Side chain preferences of a minibinder against an Agrobacterium DUF2195 protein

Target, a DUF2195 domain-containing protein from Agrobacterium: MSRCRLGQMLFLLTLGSSSPSFAQTANSGSRNIQAAIMLDEVAAPVLGTAMCRVNEECDVISNAEPRIKLSITLNQQDGELGTMVIECSADCSFVSGRSRVSLQNQRSFEIFDGAERGEIKLVLKPRRKIGDVFLIVR

Starting minibinder, 90 residues: MSKNYKFTKKEEEVLKKLAKFIKEELSKDGKTYTVGFRKPGKKVILVEVNGEPYEINLYELIKRLKPNDEEEIKRYAKTFAELLKKLLSQ

Co-folded model of the target and the binder:
């Protein structure tokens, strides 16, 4: 019972628009994206889900307390699945020190304290890991 | 994508515990679940629930988890169960 429901939904969504005979950009793909943000100091994860279209910014998590926004822009044209952007009220960044990351085949991302800014960052202490993001893309 | 890679010993140890804890969390609703994993790429580890694969790549997480740190593994398992439960209920 439970397995068939999930499989059938995927089949129905794969036929958006796939014939590029006019060399038009296929704005046809959509993907169900589920996300969880685990903050190390908070017992409950922040969860979200969205149906995201290719080349459109998609808010998968938009939480008020704690204030966290997670958005994804899907893009399949360059062999890259898309980009993900995180915004925290208390400032946060990915392992690179940036608030933006390429998805590629990665679906698990560490979050650190401190935001990406135009300012020069003082690297006097290692940044503290404050949580994780997990994605399911269907 | 036809090939599945073998898990390392460390991967097997962590994944065995992770699967156990995810199953325990999912089963709190009184239903029966099977939880497993596939490795369709060298750096790709996917979870399966009741035989259906989900595109959540756990490779990097599994690489940093320690098999003996069961509390940490259980913490991630709880989150994965909550995330998967939303998909299973759709």
């Amino acid at each position: 019972m439970s397995r068939c429901r999930l499989g059938q939904m995927l089949f129905l969504l794969t036929l958006g628009s796939s014939s590029p005979s006019f060399a038009q950009t296929a704005n046809s793909g959509s993907r169900n994206i589920q996300a969880a943000i685990m903050l190390d100091e908070v017992a409950a994860p922040v969860l979200g889900t969205a149906m995201c279209r290719v080349n459109e910014e998609c808010d998968v998590i938009s939480n008020a307390e704690p204030r966290i926004k997670l958005s994804i822009t899907l893009n399949q044209q360059d062999g890259e699945l898309g980009t993900m952007v995180i915004e925290c009220s208390a400032d946060c960044s990915f392992v690179s020190g940036r608030s933006r990351v390429s998805l590629q085949n990665q679906r698990s991302f560490e979050i650190f304290d401190g935001a990406e800014r135009g300012e020069i960052k003082l690297v006097l202490k290692p940044r503290r890991k404050i949580g994780d993001v997990f994605l399911i893309v269907r | 994508m036809s090939k599945n890679y073998k898990f390392t010993k460390k991967e097997e140890e962590v994944l065995k515990k992770l699967a156990k804890f995810i199953k325990e969390e999912l089963s709190k609703d009184g239903k029966t679940y099977t939880v497993g994993f596939r490795k369709p790429g060298k750096k790709v580890i996917l979870v399966e629930v009741n035989g259906e694969p989900y595109e959540i790549n756990l490779y990097e997480l599994i690489k940093r988890l320690k098999p003996n740190d069961e509390e940490e593994i259980k913490r991630y398992a709880k989150t994965f169960a909550e995330l998967l439960k939303k998909l299973l209920s759709q």

The site lay mostly on the target's strands, where Ala35, Ala36, Met38, Phe134 and Ile136 offered a nonpolar surface, extended by Pro45 in a loop. It also included charged target residues, among them Arg31, Asp40, Arg107, Glu110, Asp132 and Arg138. The starting binder met this surface with the loop carrying residues 52 to 57, with helix 2 and with helix 3.

All structures here were predicted, and every change in binding was a computational model's judgment of those structures, not a measurement. Each mutant carried one substitution in the binder and was compared with the baseline, meaning the best design up to that point.

1. Glu55Asp shortened an acidic side chain in the binder's loop. The glutamate had formed salt bridges with target Arg31 and Arg107, and its backbone had hydrogen bonded to that of target Val137. The mutant scored far above the starting design and became the baseline. Asp55 kept the salt bridge to Arg107 and also lay against that residue, while the links to Arg31 and Val137 dropped away, as did the contact between binder Ile56 and target Leu135. Aspartate carries the same charge on a shorter, less flexible arm, so one snug pairing with Arg107 may have been worth more than the contacts given up.

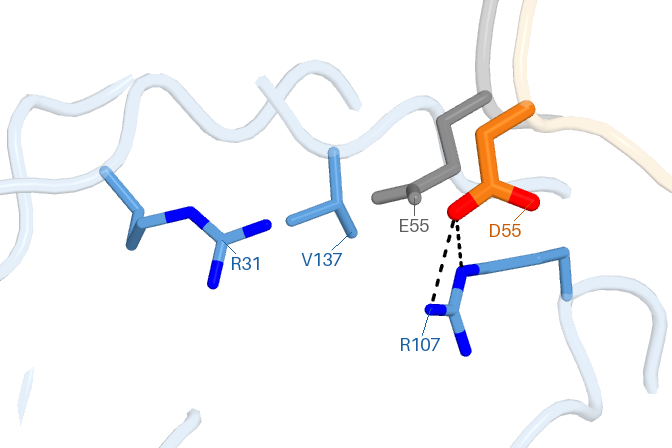
Glu55Asp beside target Arg31, Arg107 and Val137, with the old side chain in gray, the new one in orange and the target's residues in blue. Here and below, any dashes link polar atoms that lie close in one sampled model; the text counts only contacts that most of the models share.

2. Leu61Ser put a small polar residue into helix 2, where the leucine had rested against target Phe134. This mutant scored far below the baseline and was set aside. The model could not place it on the target with confidence, so no new contacts could be read. Serine was probably too short and too polar to cover the aromatic ring as leucine had.

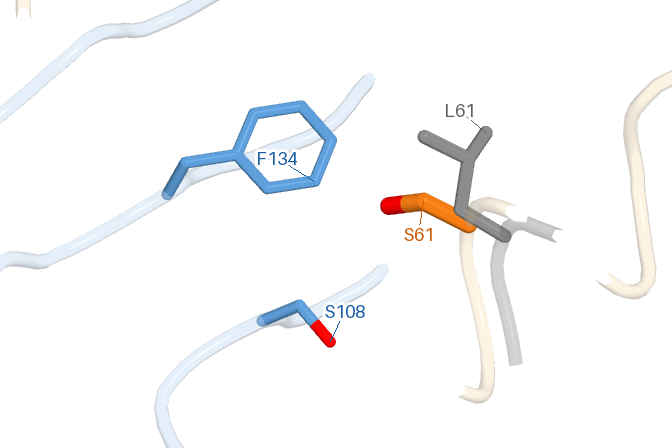
Leu61Ser, laid onto the earlier design's pose, with target Ser108 and Phe134.

3. Asp55Phe exchanged the loop aspartate, which had leaned on target Arg107 and paired with its charge, for an aromatic residue. The result fell far below the baseline, and Asp55 stayed. No reliable binding arrangement emerged. Phenylalanine adds bulk and cannot form a salt bridge, so the residues compared here suggested a preference for a compact, negatively charged side chain.

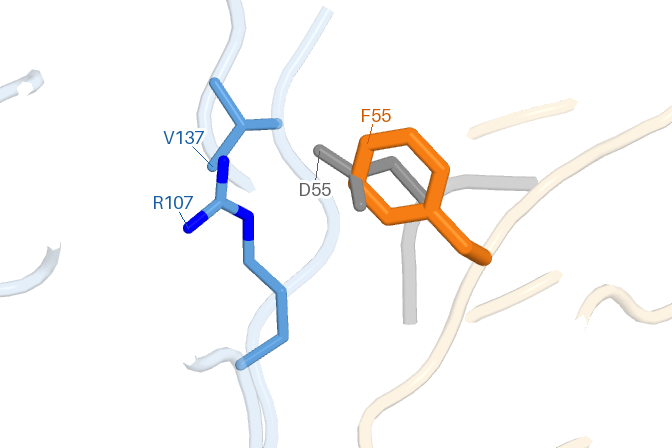
Asp55Phe, superimposed on the earlier design's pose, with target Arg107 and Val137.

4. Phe80Asp replaced a ring on helix 3 that had contacted the ring of target Phe134. It scored far below the baseline and was dropped. The mutant's position on the target was uncertain. A likely reason was that it removed a hydrophobic contact and left a carboxylate facing a nonpolar surface, where a charge gains little in return for shedding its water.

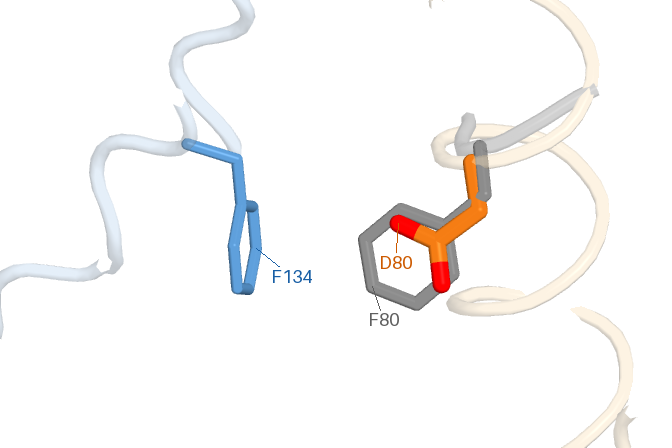
Phe80Asp, overlaid on the earlier design's pose, with target Phe134.

5. Leu83Gly removed a side chain from helix 3 that had nestled against Gln34, Ala35, Ala36 and Ile136 on the target's strands. The mutant came in far below the baseline, which was kept. The prediction did not settle on a trustworthy complex. Glycine would have left the leucine's space empty, and its flexible backbone may also have weakened the helix.

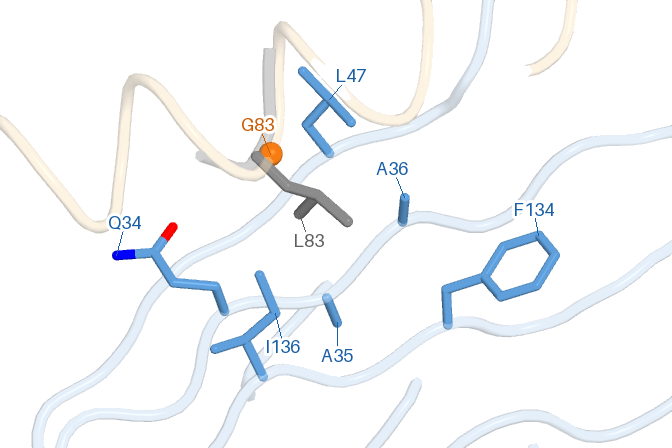
Leu83Gly, laid onto the earlier design's pose, with target residues including Gln34, Ala35, Ala36 and Ile136.

6. Leu83Val put a smaller hydrophobic residue in place of the same leucine, the partner of target residues 34 to 36 and Ile136. It too scored far below the baseline and was not retained. Again there was no dependable placement to inspect. Valine is shorter, branches next to the backbone and suits helices less well, so nonpolar character alone was apparently not enough.

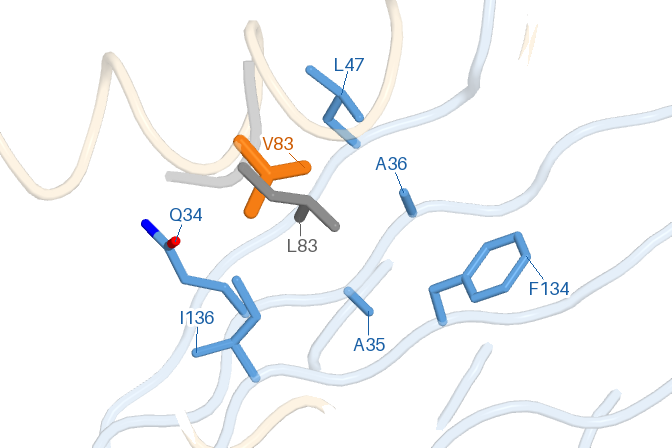
Leu83Val with target Gln34, Ala35, Ala36, Leu47, Phe134 and Ile136.

7. Leu83Gln offered a polar side chain of roughly leucine's size to that patch of target Gln34, Ala35, Ala36 and Ile136. Leu83 remained in the design, because this mutant scored far below the baseline. Its docking was also unresolved. Read together, the glycine, valine and glutamine results implied that the position needed both sufficient reach and a nonpolar tip.

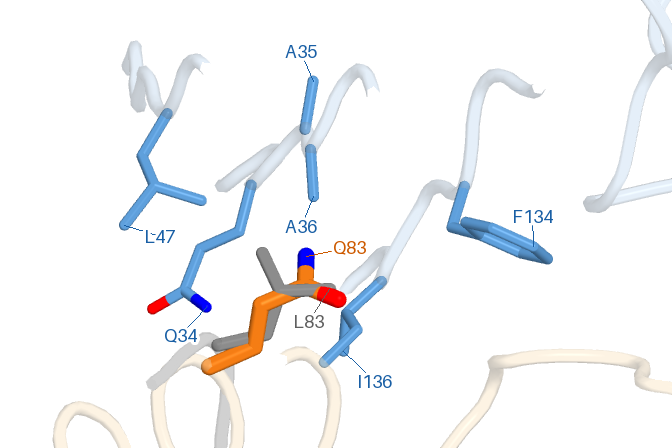
Leu83Gln among target residues including Gln34, Ala36 and Ile136.

8. Lys86Pro changed a residue near the end of helix 3 that had only grazed target Gln34 and Leu47. The mutant scored far above the baseline and took its place, carrying Asp55 and Pro86 forward. The proline merely brushed Gln34, so the contacts did not explain the gain. Proline usually disrupts helices, but this near the end of the chain it may have reshaped the helix tip favorably. Removing a positive charge near an arginine-rich site was another possible contribution.

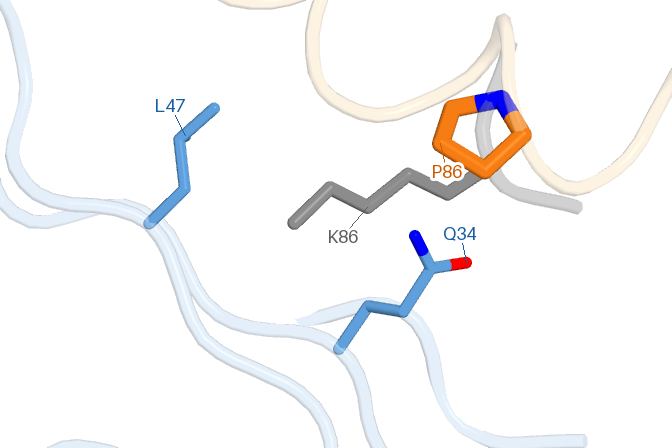
Lys86Pro with target Gln34 and Leu47.

9. Thr79Glu brought a longer, charged side chain to helix 3, where the threonine had sat against target Met38 and Pro45. It landed far below the baseline and was discarded. The model gave no firm picture of the complex. Both of threonine's partners were nonpolar, and glutamate was plausibly a poor match for them in length as well as charge.

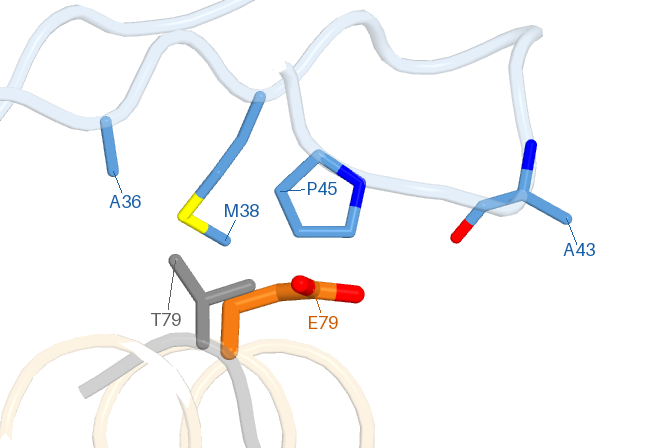
Thr79Glu with target Ala36, Met38, Ala43 and Pro45.

10. Ile56Asn made a loop position polar where the isoleucine had been in contact with target Ile136. This mutant scored above the baseline, and Asn56 joined Asp55 and Pro86 in the new one. The asparagine made only glancing contact with target Arg107, Leu135 and Ile136, but other binder residues changed partners. Asp55 now pressed against target Val137 instead of Arg107, while keeping its salt bridge, and Glu60 met target Gln106. The benefit may therefore have been indirect, since asparagine allows backbone shapes that isoleucine resists and could have let the loop settle differently.

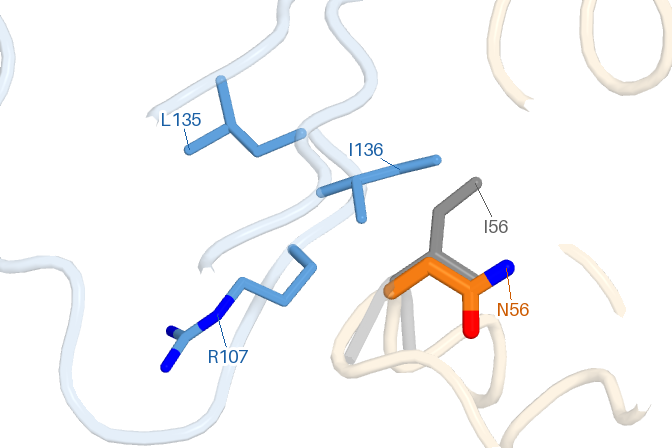
Ile56Asn with target Arg107, Leu135 and Ile136.

11. Glu82Val swapped an acidic residue of helix 3, which had lain against target Pro45, for a branched nonpolar one. It scored about level with the baseline and was not adopted. Val82 contacted target Leu47 instead. One modest contact seemed to have been traded for another, with the charge mattering little.

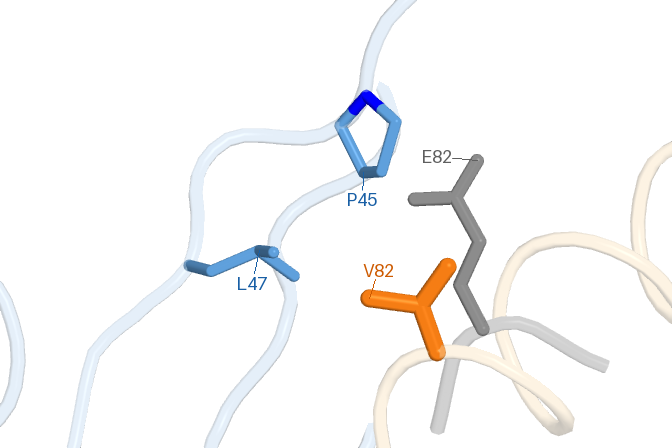
Glu82Val with target Pro45 and Leu47.

12. Gln90Tyr placed an aromatic ring at the binder's C-terminus, where the glutamine had no consistent contact with the target. The score hardly moved, and the baseline stood. Tyrosine found no lasting partner either, which probably explained why the added ring made so little difference.

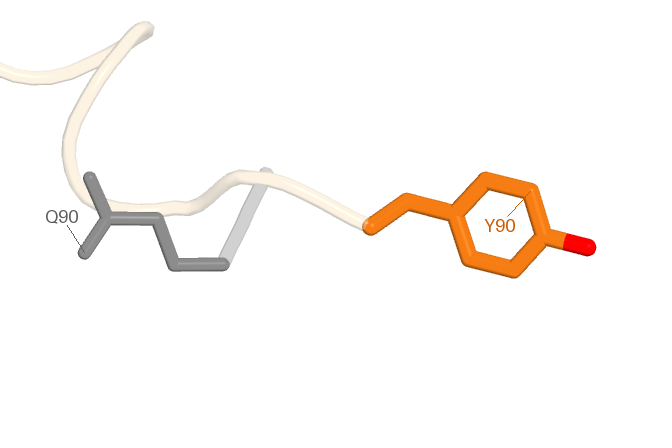
Gln90Tyr, with the old binder laid onto the new pose and no target residue close enough to be drawn.

13. Thr79Trp put the largest side chain where the helix 3 threonine had touched target Met38 and Pro45. The mutant scored far below the baseline, so Thr79 was kept. Tryptophan retained both partners and also reached target Ala36, Ile37 and Phe134, but binder Arg75 lost its hydrogen bond to the backbone of target Val42. The ring may have wedged the helix out of its preferred seat. As with glutamate, a larger residue fared worse here, and touching more of the target did not mean better predicted binding.

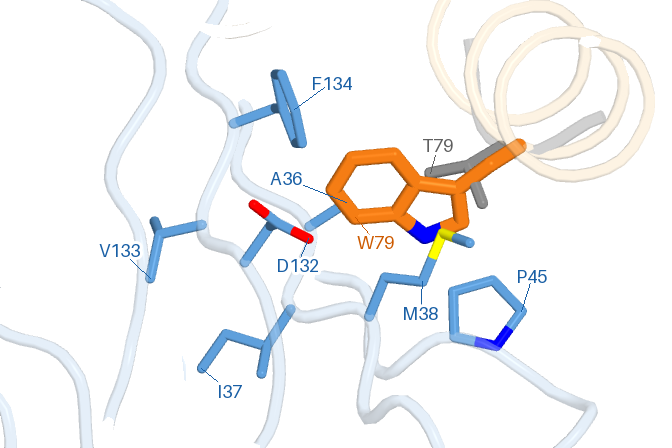
Thr79Trp with target residues including Ala36, Ile37, Met38, Pro45 and Phe134.

14. Gln90Ser shortened the binder's terminal glutamine, which had no regular partner on the target. Mutant and baseline scored about alike, and the glutamine stayed. Serine likewise formed no persistent contact. With a larger and a smaller residue both neutral, this position appeared to lie outside the working interface.

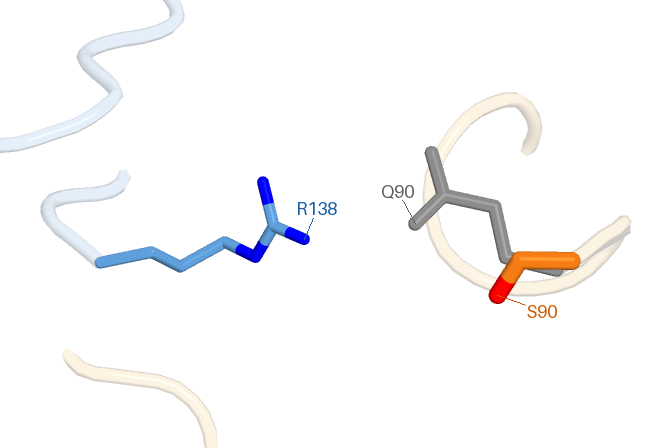
Gln90Ser with target Arg138.

15. Glu82Ala trimmed the helix 3 glutamate that had rested on target Pro45 down to a methyl group. It scored neither clearly above nor clearly below the baseline, which remained in place. Ala82 only skimmed target Leu47. In agreement with the valine result, this suggested that contacts from position 82 contributed little to predicted binding.

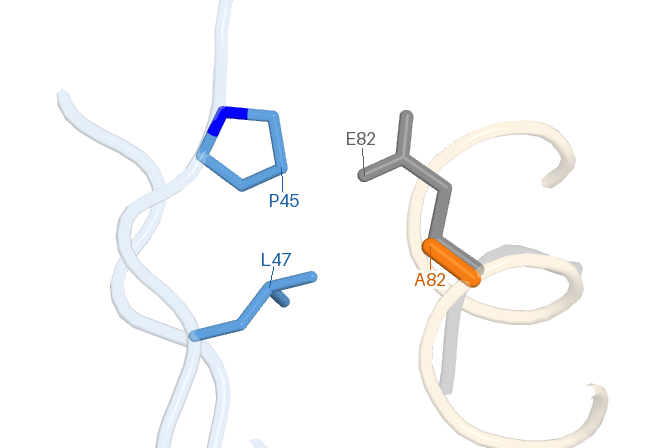
Glu82Ala with target Pro45 and Leu47.

16. Glu60Ser put a small hydroxyl-bearing residue on helix 2, where the glutamate had lain against target Gln106. The outcome was essentially a tie with the baseline, and Glu60 was retained. Ser60 gave up that contact and hydrogen bonded to the backbone of target Ser108. The two interactions may have been of similar worth, or both may have been minor.

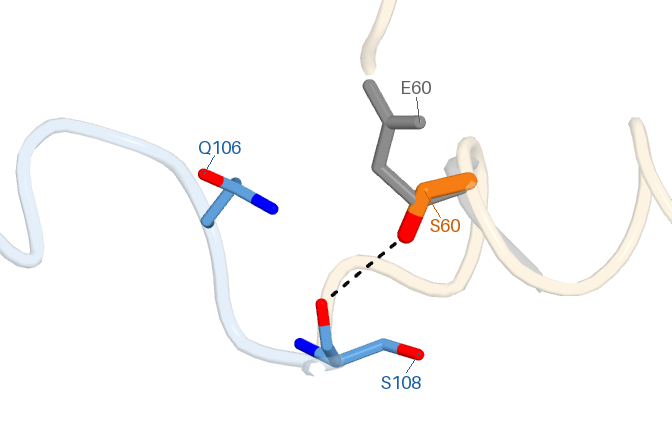
Glu60Ser with target Gln106 and Ser108.

The best design overall was mutant 10, which combined Glu55Asp, Ile56Asn and Lys86Pro. It scored far above the starting design, and its interface was predicted with confidence.

Its sequence: MSKNYKFTKKEEEVLKKLAKFIKEELSKDGKTYTVGFRKPGKKVILVEVNGEPYDNNLYELIKRLKPNDEEEIKRYAKTFAELLKPLLSQ

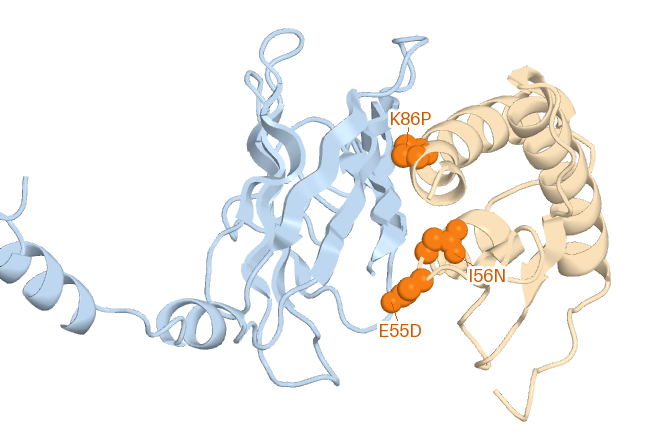
The whole final complex, with the target in pale blue, the binder in pale orange and the side chains changed by Glu55Asp, Ile56Asn and Lys86Pro as orange spheres.

The predictions favored a binder that covered the target's nonpolar strand surface with well-fitted hydrophobic side chains. Binder Leu61 and Phe80 met target Phe134, and binder Leu83 reached target residues 34 to 36 and Ile136. Facing target Met38 and Pro45, the compact binder Thr79 was preferred to a charged or bulky residue. Polar contacts accompanied this core, from binder Arg64 to target Glu110 and Asp132, from binder Arg75 to target Asp40, and from binder Tyr76 to target Asp132, although no mutant tested their worth.

In the binder's loop, the model favored a short acid at position 55 to pair with target Arg107, and asparagine over isoleucine at 56. It also preferred proline to lysine at binder position 86, for unclear reasons, while positions 60, 82 and 90 tolerated the substitutions tried. For predicted binding, the binder changes to avoid were shrinking the hydrophobic residues at 61, 80 and 83 or making them polar, adding charge or bulk at 79, and replacing the acid at 55 with an aromatic ring.